An antibody Fv against a CoA binding domain protein

The Fv covered a surface made mostly of loops on a CoA binding domain protein from Bacillota. A polar stretch of lysine and serines led through a short helical segment to a nonpolar patch of proline and valines, and a nearby helix ended in a glutamate and a leucine. All structures and binding changes described here were computed from predicted interfaces, and none was measured.

Target sequence: MTIQQALDQKVWAVIGATDKTEKFGYKIYKCLKDHGYEVYPVNPNVAEVDGDKCYSSLSALPVVPAVVDFVVPESAGLAALDECKELGISTVWLQPGADKPSVVEKAHALNLHVIQDCVLVQLP

Starting Fv: VH: QVQLVQSGAEVKKPGASVKVSCKAFGYGFERRIFHWVRQAPGQGLEWVGWIHPNPSVTKYAQKFQGRVTMTRDTSISTAYMELSRLRSDDTAVYYCARKDAPKPGELTTVWGQGTMVTVSS VL: DIQMTQSPSSVSASVGDRVTIACRASQDIAFELNWYQQRPGKAPQLLIYAASKLASGVPSRFSGSGSGTDFTLTINSLQPEDFATYYCQQGYSTSWTFGGGTKLEIK

Here is the predicted structure of the unmutated complex.
């Protein structure tokens, strides 16, 4: 799956979304939302992001996202990959800093489509 | 508004199979996981499994593994659960359910009305 | 699997009473705890989601609290229509699990 093919998918989740407006997780979530994507924030430590219910896990979502954007540290990323596989989510988008070699290797070992890029660069 | 309407009650003999349908009205059928939950008379709620929007992806509770098959047909917005090799302790009301987010920041769980399956010799 | 331990299994109370029902998860489920009301012969109906948020149309006498592993449903000033069975359910994982239920009976 190419970067453009992923950006053509309408339903996304952002793992590591946050209500702190200066943080990368907020900016990624807000960017997708402002560009008209059906995007769901996921963070077990946050109740709401930009006024929207934030979900504690991918399994808690009311819909199966086509693309999951990772804005989390290595350990959280590794755990979330297992959840992606269980839920039949096939495409993961690893933001800068969330794309540690262990995370990339595990995503490939699970036969997930891996994109290593920044949504903020791709969506002006 | 989303509504789930299930097929009618079934009476089966031990060893038979039953297939319960769950027709969805409203939006979002093709992007939702459908869960199945059963309740034996006088007992609590027991999760049976779920089916993904990709119908080749399912997950079943261990006790039903090998006896349950879940399918779906997007063209008629209907999910199915088939339970084979029925035993008397499979007598229960079988519910379909899905999560829904009708507005940002709202969450609900939509349940079918239930289908009574009675297994008796 | 995530086990949900619900207590008490039954409670007898009068109209106007305050009732508290507890639910404990075998692991941290953050806020992903739902409460359902079930009347005899009916499907469960969602009361509380995300541990403390009222579902649409649910009276404010219902409240939920907790996070992590310990959760509580409180019903203030019981009404005749509140006599039903209540279930907690974790939605943290896709393999849903339910508490054993609490039957609330009129005294």
């Amino acid at each position: 799956m190419t970067i453009q093919q992923a950006l053509d998918q309408k339903v996304w989740a952002v793992i590591g979304a946050t209500d702190k407006t200066e943080k990368f997780g907020y900016k990624i979530y807000k960017c997708l939302k402002d560009h008209g994507y059906e995007v769901y924030p996921v963070n077990p430590n946050v109740a709401e992001v930009d006024g929207d219910k934030c979900y504690s896990s991918l399994s808690a979502l009311p819909v199966v996202p086509a693309v999951v954007d990772f804005v989390v540290p290595e350990s959280a990323g590794l755990a979330a990959l297992d959840e992606c596989k269980e839920l039949g989510i096939s495409t993961v988008w690893l933001q800068p800093g969330a794309d540690k070699p262990s995370v990339v290797e595990k995503a490939h070992a699970l036969n997930l489509h891996v994109i290593q890029d920044c949504v903020l660069v791709q969506l002006p | 508004q989303v509504q789930l309407v299930q097929s009618g009650a079934e009476v089966k003999k031990p060893g038979a199979s039953v297939k319960v349908s769950c027709k969805a009205f409203g939006y979002g059928f093709e992007r939702r996981i459908f869960h199945w939950v059963r309740q034996a008379p006088g007992q609590g709620l027991e999760w049976v499994g779920w089916i993904h929007p990709n119908p080749s992806v399912t997950k079943y509770a261990q006790k039903f593994q090998g006896r349950v098959t879940m399918t779906r047909d997007t063209s008629i917005s209907t999910a199915y659960m088939e339970l084979s090799r029925l035993r008397s302790d499979d007598t229960a009301v079988y519910y379909c359910a899905r999560k829904d987010a009708p507005k940002p920041g709202e969450l609900t769980t939509v349940w079918g009305q239930g289908t009574m399956v009675t297994v008796s010799s | 699997d995530i086990q949900m331990t619900q207590s008490p299994s039954s409670v007898s109370a009068s109209v106007g009473d305050r009732v508290t029902i507890a639910c404990r998860a075998s692991q941290d489920i953050a806020f992903e705890l739902n409460w359902y009301q079930q009347r005899p012969g009916k499907a469960p109906q969602l009361l509380i989601y995300a541990a403390s948020k009222l579902a649409s149309g649910v009276p404010s006498r219902f409240s939920g609290s907790g996070s992590g592993t310990d959760f509580t449903l409180t019903i203030n000033s019981l009404q005749p229509e509140d006599f039903a069975t209540y279930y907690c359910q974790q939605g943290y994982s896709t393999s849903w699990t339910f508490g054993g239920g609490t039957k609330l009976e009129i005294k």

HC and LC mark the antibody's heavy and light chains, and residues are numbered sequentially along each chain, without an antibody numbering scheme. Each mutant was built on and compared with the reference, the best design up to that point.

HC L107K replaced a CDR-H3 leucine that rested against target P62. In predicted binding, the advantage went to the reference. The mutant could not be placed on the target with confidence, so its contacts were uncertain, but a charged amine was probably a poor substitute for leucine beside a nonpolar proline ring.

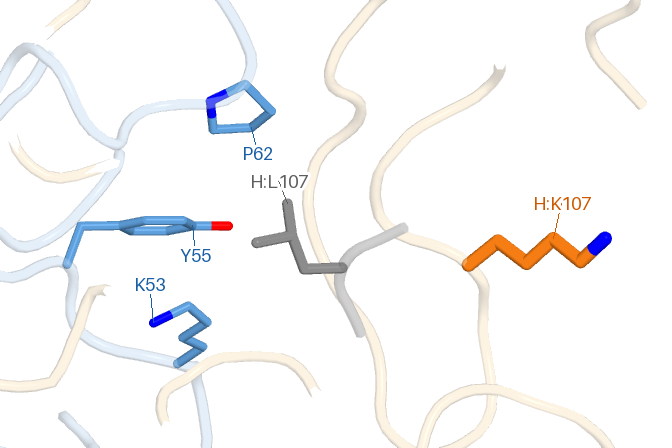
HC L107K laid onto the reference pose, with the old side chain in gray, the new one in orange and target K53, Y55 and P62 in blue. These views use one predicted model apiece and draw its polar contacts as dashes; the text counts only contacts that most of the models share.

LC G91M added a side chain in CDR-L3, where glycine had only grazed target S59 and A60. Engagement with the target was predicted to fade. No reliable complex emerged; methionine may have lacked room, or the loop may have needed the backbone freedom of glycine.

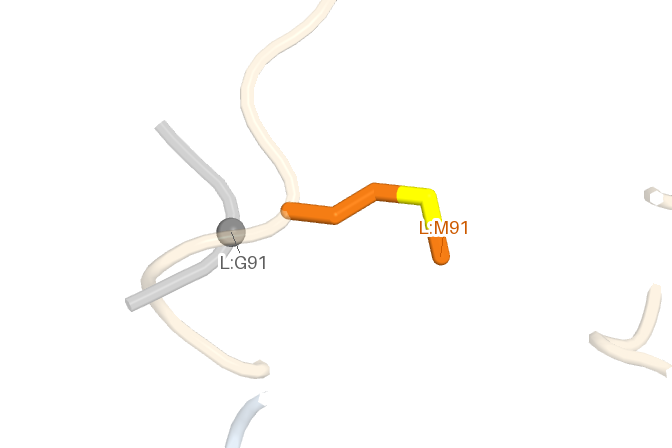
LC G91M, with no target residue near enough to be drawn.

LC T94S removed a methyl group from a CDR-L3 threonine that lay against target S59. The mutation seemed to help predicted binding greatly, and the mutant became the reference. The serine gave up that packing and formed a hydrogen bond with target E86. Without the neighboring methyl, its hydroxyl was presumably freer to turn toward the carboxylate.

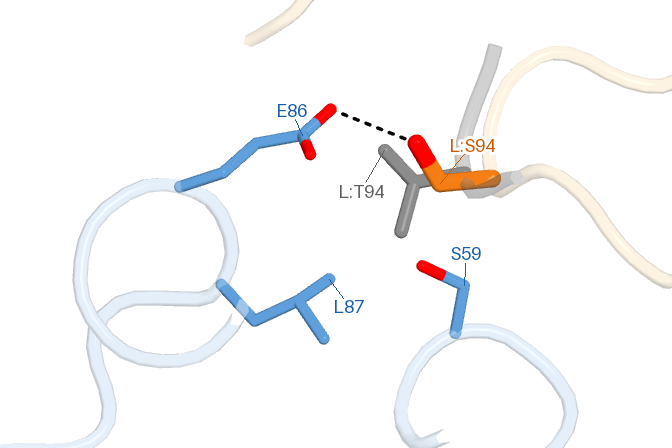
LC T94S with target S59, E86 and L87.

HC K99P changed a CDR-H3 lysine that hydrogen-bonded to the backbone of target S59, A60 and L61 while lying along target P62. With proline in place, computed binding was weaker than for the reference. Contact with target P62 survived at this position, but the hydrogen bonds did not. HC R31 and R32 also lost their bonds to the target backbone, and HC A101 moved from target P62 to Y40. A lysine amine suits the exposed carbonyls at the end of a helical segment, and proline's inability to donate to them was the likely cause.

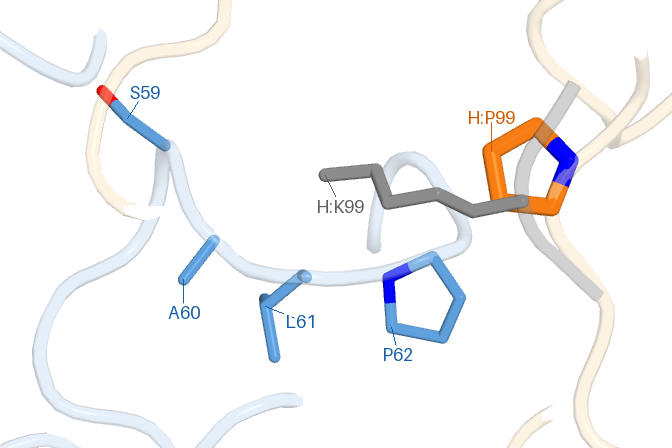
HC K99P with target S59, A60, L61 and P62.

HC K99I exchanged the same backbone-binding lysine for a branched hydrocarbon. This mutant was predicted to be a far worse binder than the reference. Isoleucine likewise kept only the packing against target P62. HC R32 traded its backbone bond for a salt bridge to target E38 and HC L107 reached target K53, while HC K59 lost target E86 and HC A101 lost target P62. Both substitutions suggested that nonpolar contact could not replace the amine's hydrogen bonds.

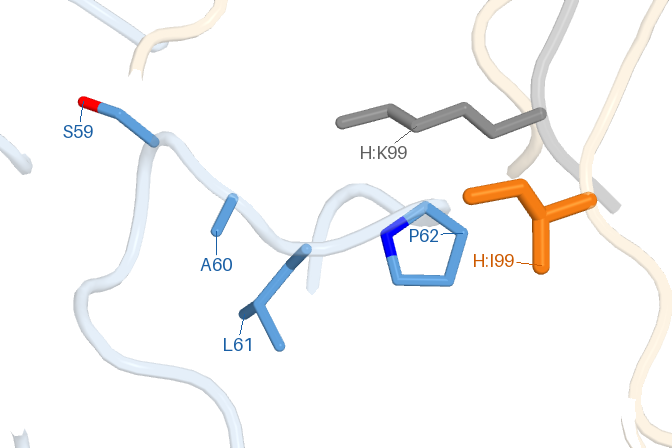
HC K99I with target S59, A60, L61 and P62.

LC A50P altered a CDR-L2 alanine that sat against target K53. It appeared to impair binding in the model. Proline still touched that lysine, but the salt bridge between LC K53 and target E48 disappeared, perhaps because the constrained ring reshaped the loop.

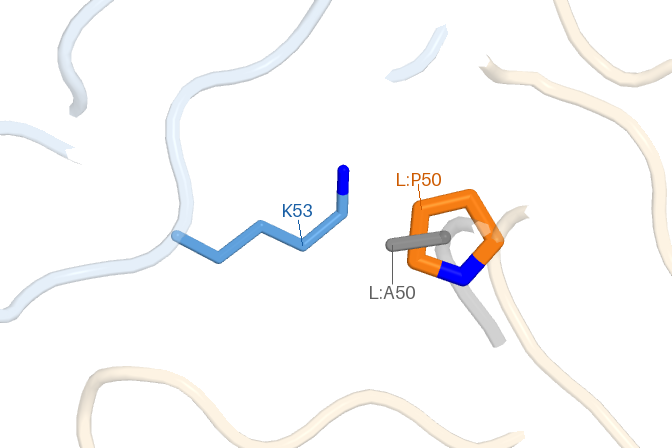
LC A50P with target K53.

HC R31L replaced a CDR-H1 arginine that contacted target V63 and shared a backbone-to-backbone hydrogen bond with target V64. The predicted advantage lay with the reference. Leucine preserved the backbone bond but lost the packing, and the LC F31 backbone gained a bond to target S56. The shorter, branched side chain probably could not follow the surface as arginine had.

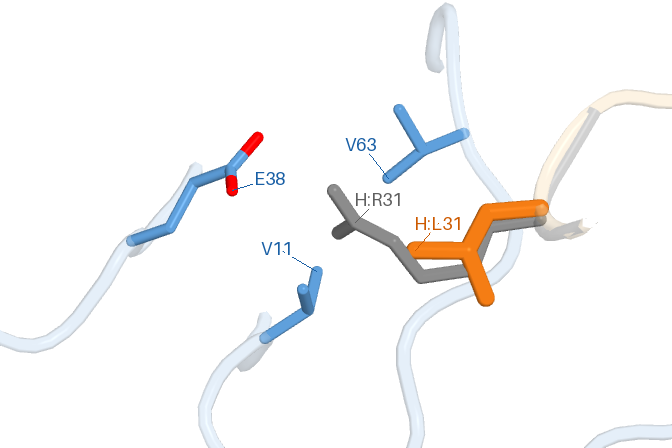
HC R31L with target V11, E38 and V63.

HC R32Q changed the adjacent arginine, which hydrogen-bonded to the backbone of target P62 and leaned on target P62 and V63. Engagement was predicted to intensify, and the mutation joined LC T94S in the reference. Glutamine only brushed those residues, so the contacts did not explain the gain.

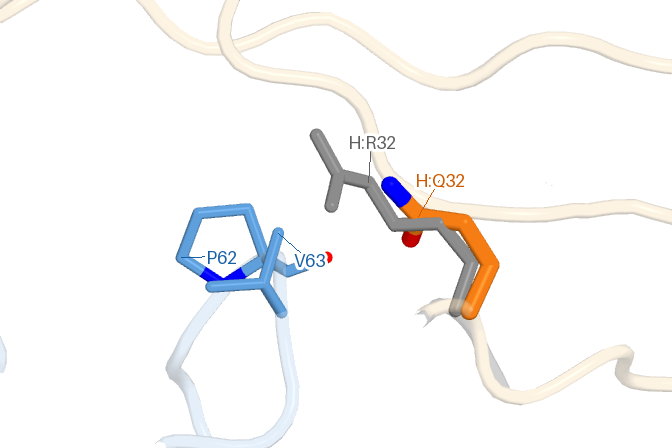
HC R32Q with target P62 and V63.

HC K59R and LC F31L were made together. The CDR-H2 lysine had formed a salt bridge with target E86, and the CDR-L1 phenylalanine had made glancing contact with target P44, V46, A47 and S56. The pair seemed to hurt predicted binding severely. The model found no dependable binding arrangement. Arginine may have altered the geometry of the bridge, or the aromatic ring may have supported its loop, but the effects could not be separated.

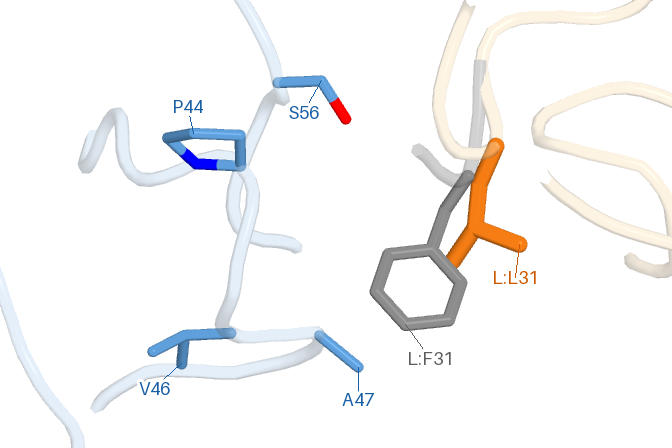
LC F31L with target P44, V46, A47 and S56.

HC E106P was paired with LC E32D. The CDR-H3 glutamate had scarcely reached target Y55. The CDR-L1 glutamate had formed a salt bridge with target K53, hydrogen-bonded to the backbone and side chain of target S56, and lain against target S56 and A60. With both mutations in place, computed binding was far weaker than for the reference, and the orientation of the Fv was uncertain. Aspartate, a methylene shorter, may have fallen short of these partners, although proline could also have distorted CDR-H3.

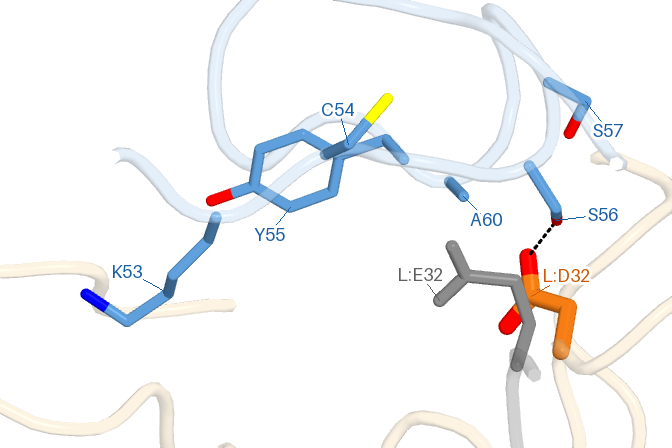
LC E32D with target K53, C54, Y55, S56, S57 and A60.

LC Y92D and LC S93Y changed neighbors in CDR-L3. The tyrosine had covered target S56 and S57 and bonded to the latter through its own backbone, while the serine had skimmed target S59. The double mutant was predicted to be a much worse binder than the reference. Its contacts could not be assigned reliably. Loss of the aromatic cover and new bulk next to it were both plausible causes.

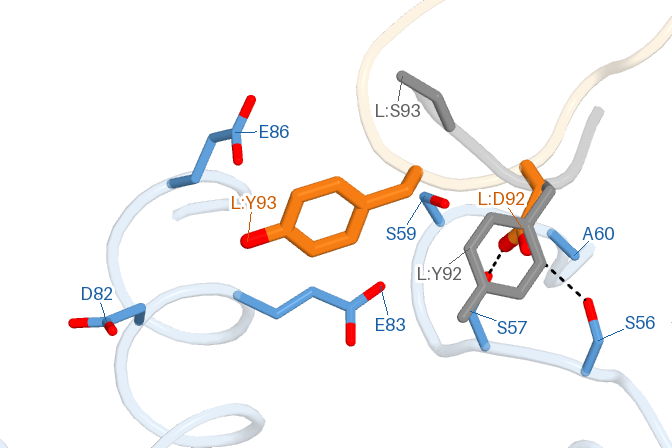
LC Y92D and LC S93Y with target S56, S57, S59, A60, D82, E83 and E86.

HC H52N was combined with HC T109I. The CDR-H2 histidine had touched target V64 and G88 and hydrogen-bonded to the backbone of target L87, whereas the CDR-H3 threonine had no persistent target contact. The pair appeared to improve modelled binding, and both were carried into the reference. Asparagine kept the hydrogen bond without the packing, and isoleucine made no lasting contact. Elsewhere, HC R31 settled against target V63 and HC L107 against target K53. A smaller donor or an indirect adjustment of CDR-H3 may have improved the fit, but neither mutation could be credited alone.

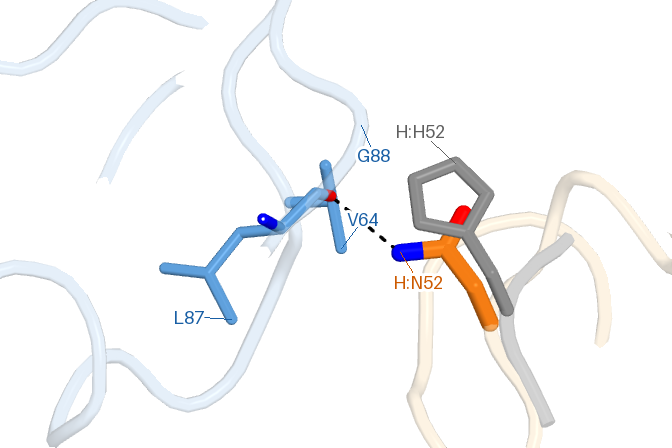
HC H52N with target V64, L87 and G88.

LC E32T put a short, neutral side chain in place of the glutamate that engaged target K53, S56 and A60. The reference held a large advantage in predicted binding, and the mutant gave no trustworthy complex. Threonine lacked both the charge and the length of glutamate. Together with the aspartate double mutant, this suggested that the site called for a carboxylate with enough reach.

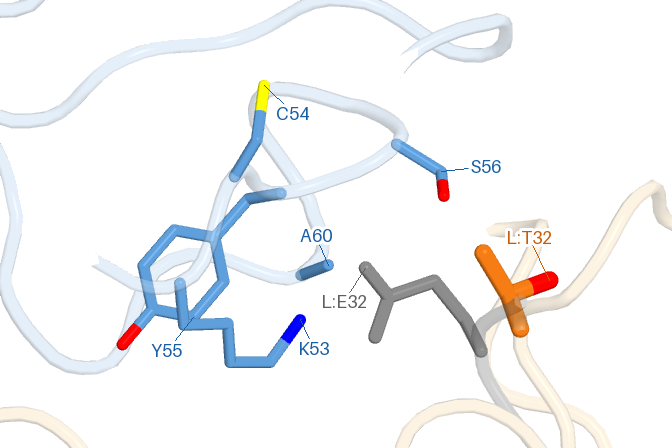
LC E32T laid onto the reference pose, with target K53, C54, Y55, S56 and A60.

LC Y92E changed only the tyrosine that lay over target S56 and S57. Engagement was predicted to fade sharply. Glutamate kept the backbone bond to target S57 and added a hydrogen bond to target S56, but the packing was gone. HC R31 also left target V63, and LC F31 lost its backbone bond to target S56. The new bond apparently could not repay the loss of a broad ring and the cost of desolvating a charge, a reading consistent with the earlier aspartate at this position.

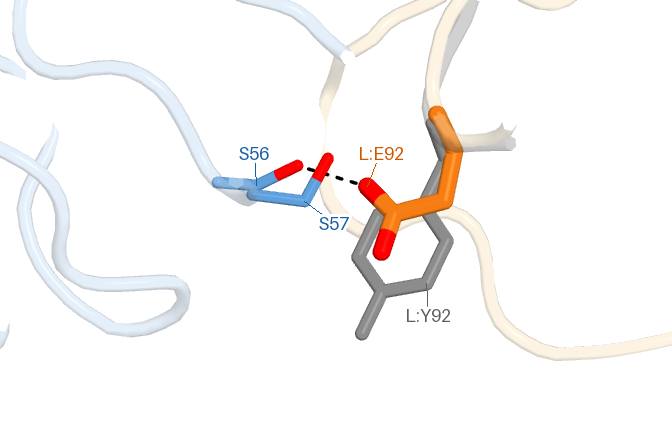
LC Y92E with target S56 and S57.

HC W50R and LC I29Y replaced a CDR-H2 tryptophan that lay against target E86 and a CDR-L1 isoleucine that just reached target S56. Together they seemed to hurt predicted binding badly. Despite its complementary charge, arginine only grazed target E86 and L87, and tyrosine found no stable partner on the target. LC F31 gained contact with target V46, while HC K99 lost its bond to the target L61 backbone. The flat indole may have supplied a shape that arginine could not, though the tyrosine may have shared responsibility.

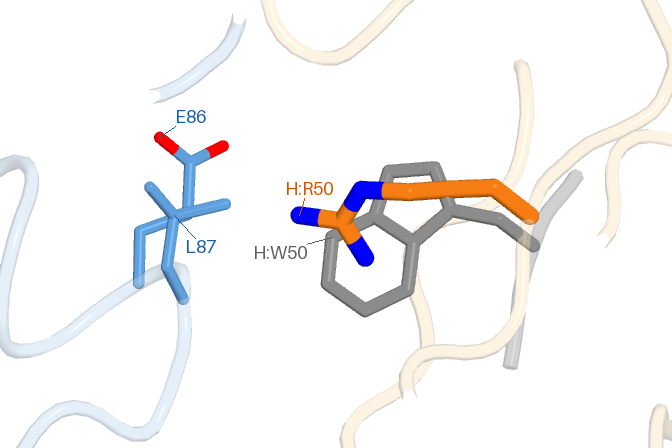
HC W50R with target E86 and L87.

The best design carried LC T94S with HC R32Q, H52N and T109I. It was predicted to bind far better than the starting Fv, and its interface was modelled with confidence.

Final Fv: VH: QVQLVQSGAEVKKPGASVKVSCKAFGYGFERQIFHWVRQAPGQGLEWVGWINPNPSVTKYAQKFQGRVTMTRDTSISTAYMELSRLRSDDTAVYYCARKDAPKPGELTIVWGQGTMVTVSS VL: DIQMTQSPSSVSASVGDRVTIACRASQDIAFELNWYQQRPGKAPQLLIYAASKLASGVPSRFSGSGSGTDFTLTINSLQPEDFATYYCQQGYSSSWTFGGGTKLEIK

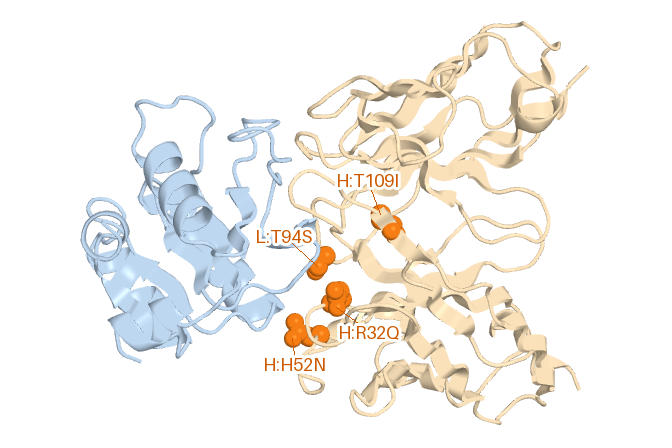
The final complex, with the target in pale blue, the Fv in pale orange and the side chains that differ from the start as orange spheres.

Along the target's polar stretch, the predictions favored a glutamate at LC 32, long enough to join target K53 and S56, and a tyrosine ring at LC 92 over target S56 and S57. They favored a lysine at HC 99 to donate hydrogen bonds to the backbone of target S59 through L61. At the valine patch they preferred a long arginine at HC 31, which in the best design bonded to target V64 through its backbone, lay against target V11 and V63, and formed a salt bridge with target E38. Its neighbor at HC 32 fared better as glutamine.

Around target E86, the favored side chain at LC 94 was a small hydroxyl. Tryptophan at HC 50, lysine at HC 59 and asparagine at HC 52 completed that region, although the evidence for them came only from double mutants. The predictions disfavored proline at HC 99 or LC 50, bulk at LC 91, and charged replacements for the packing residues at HC 107 and LC 92.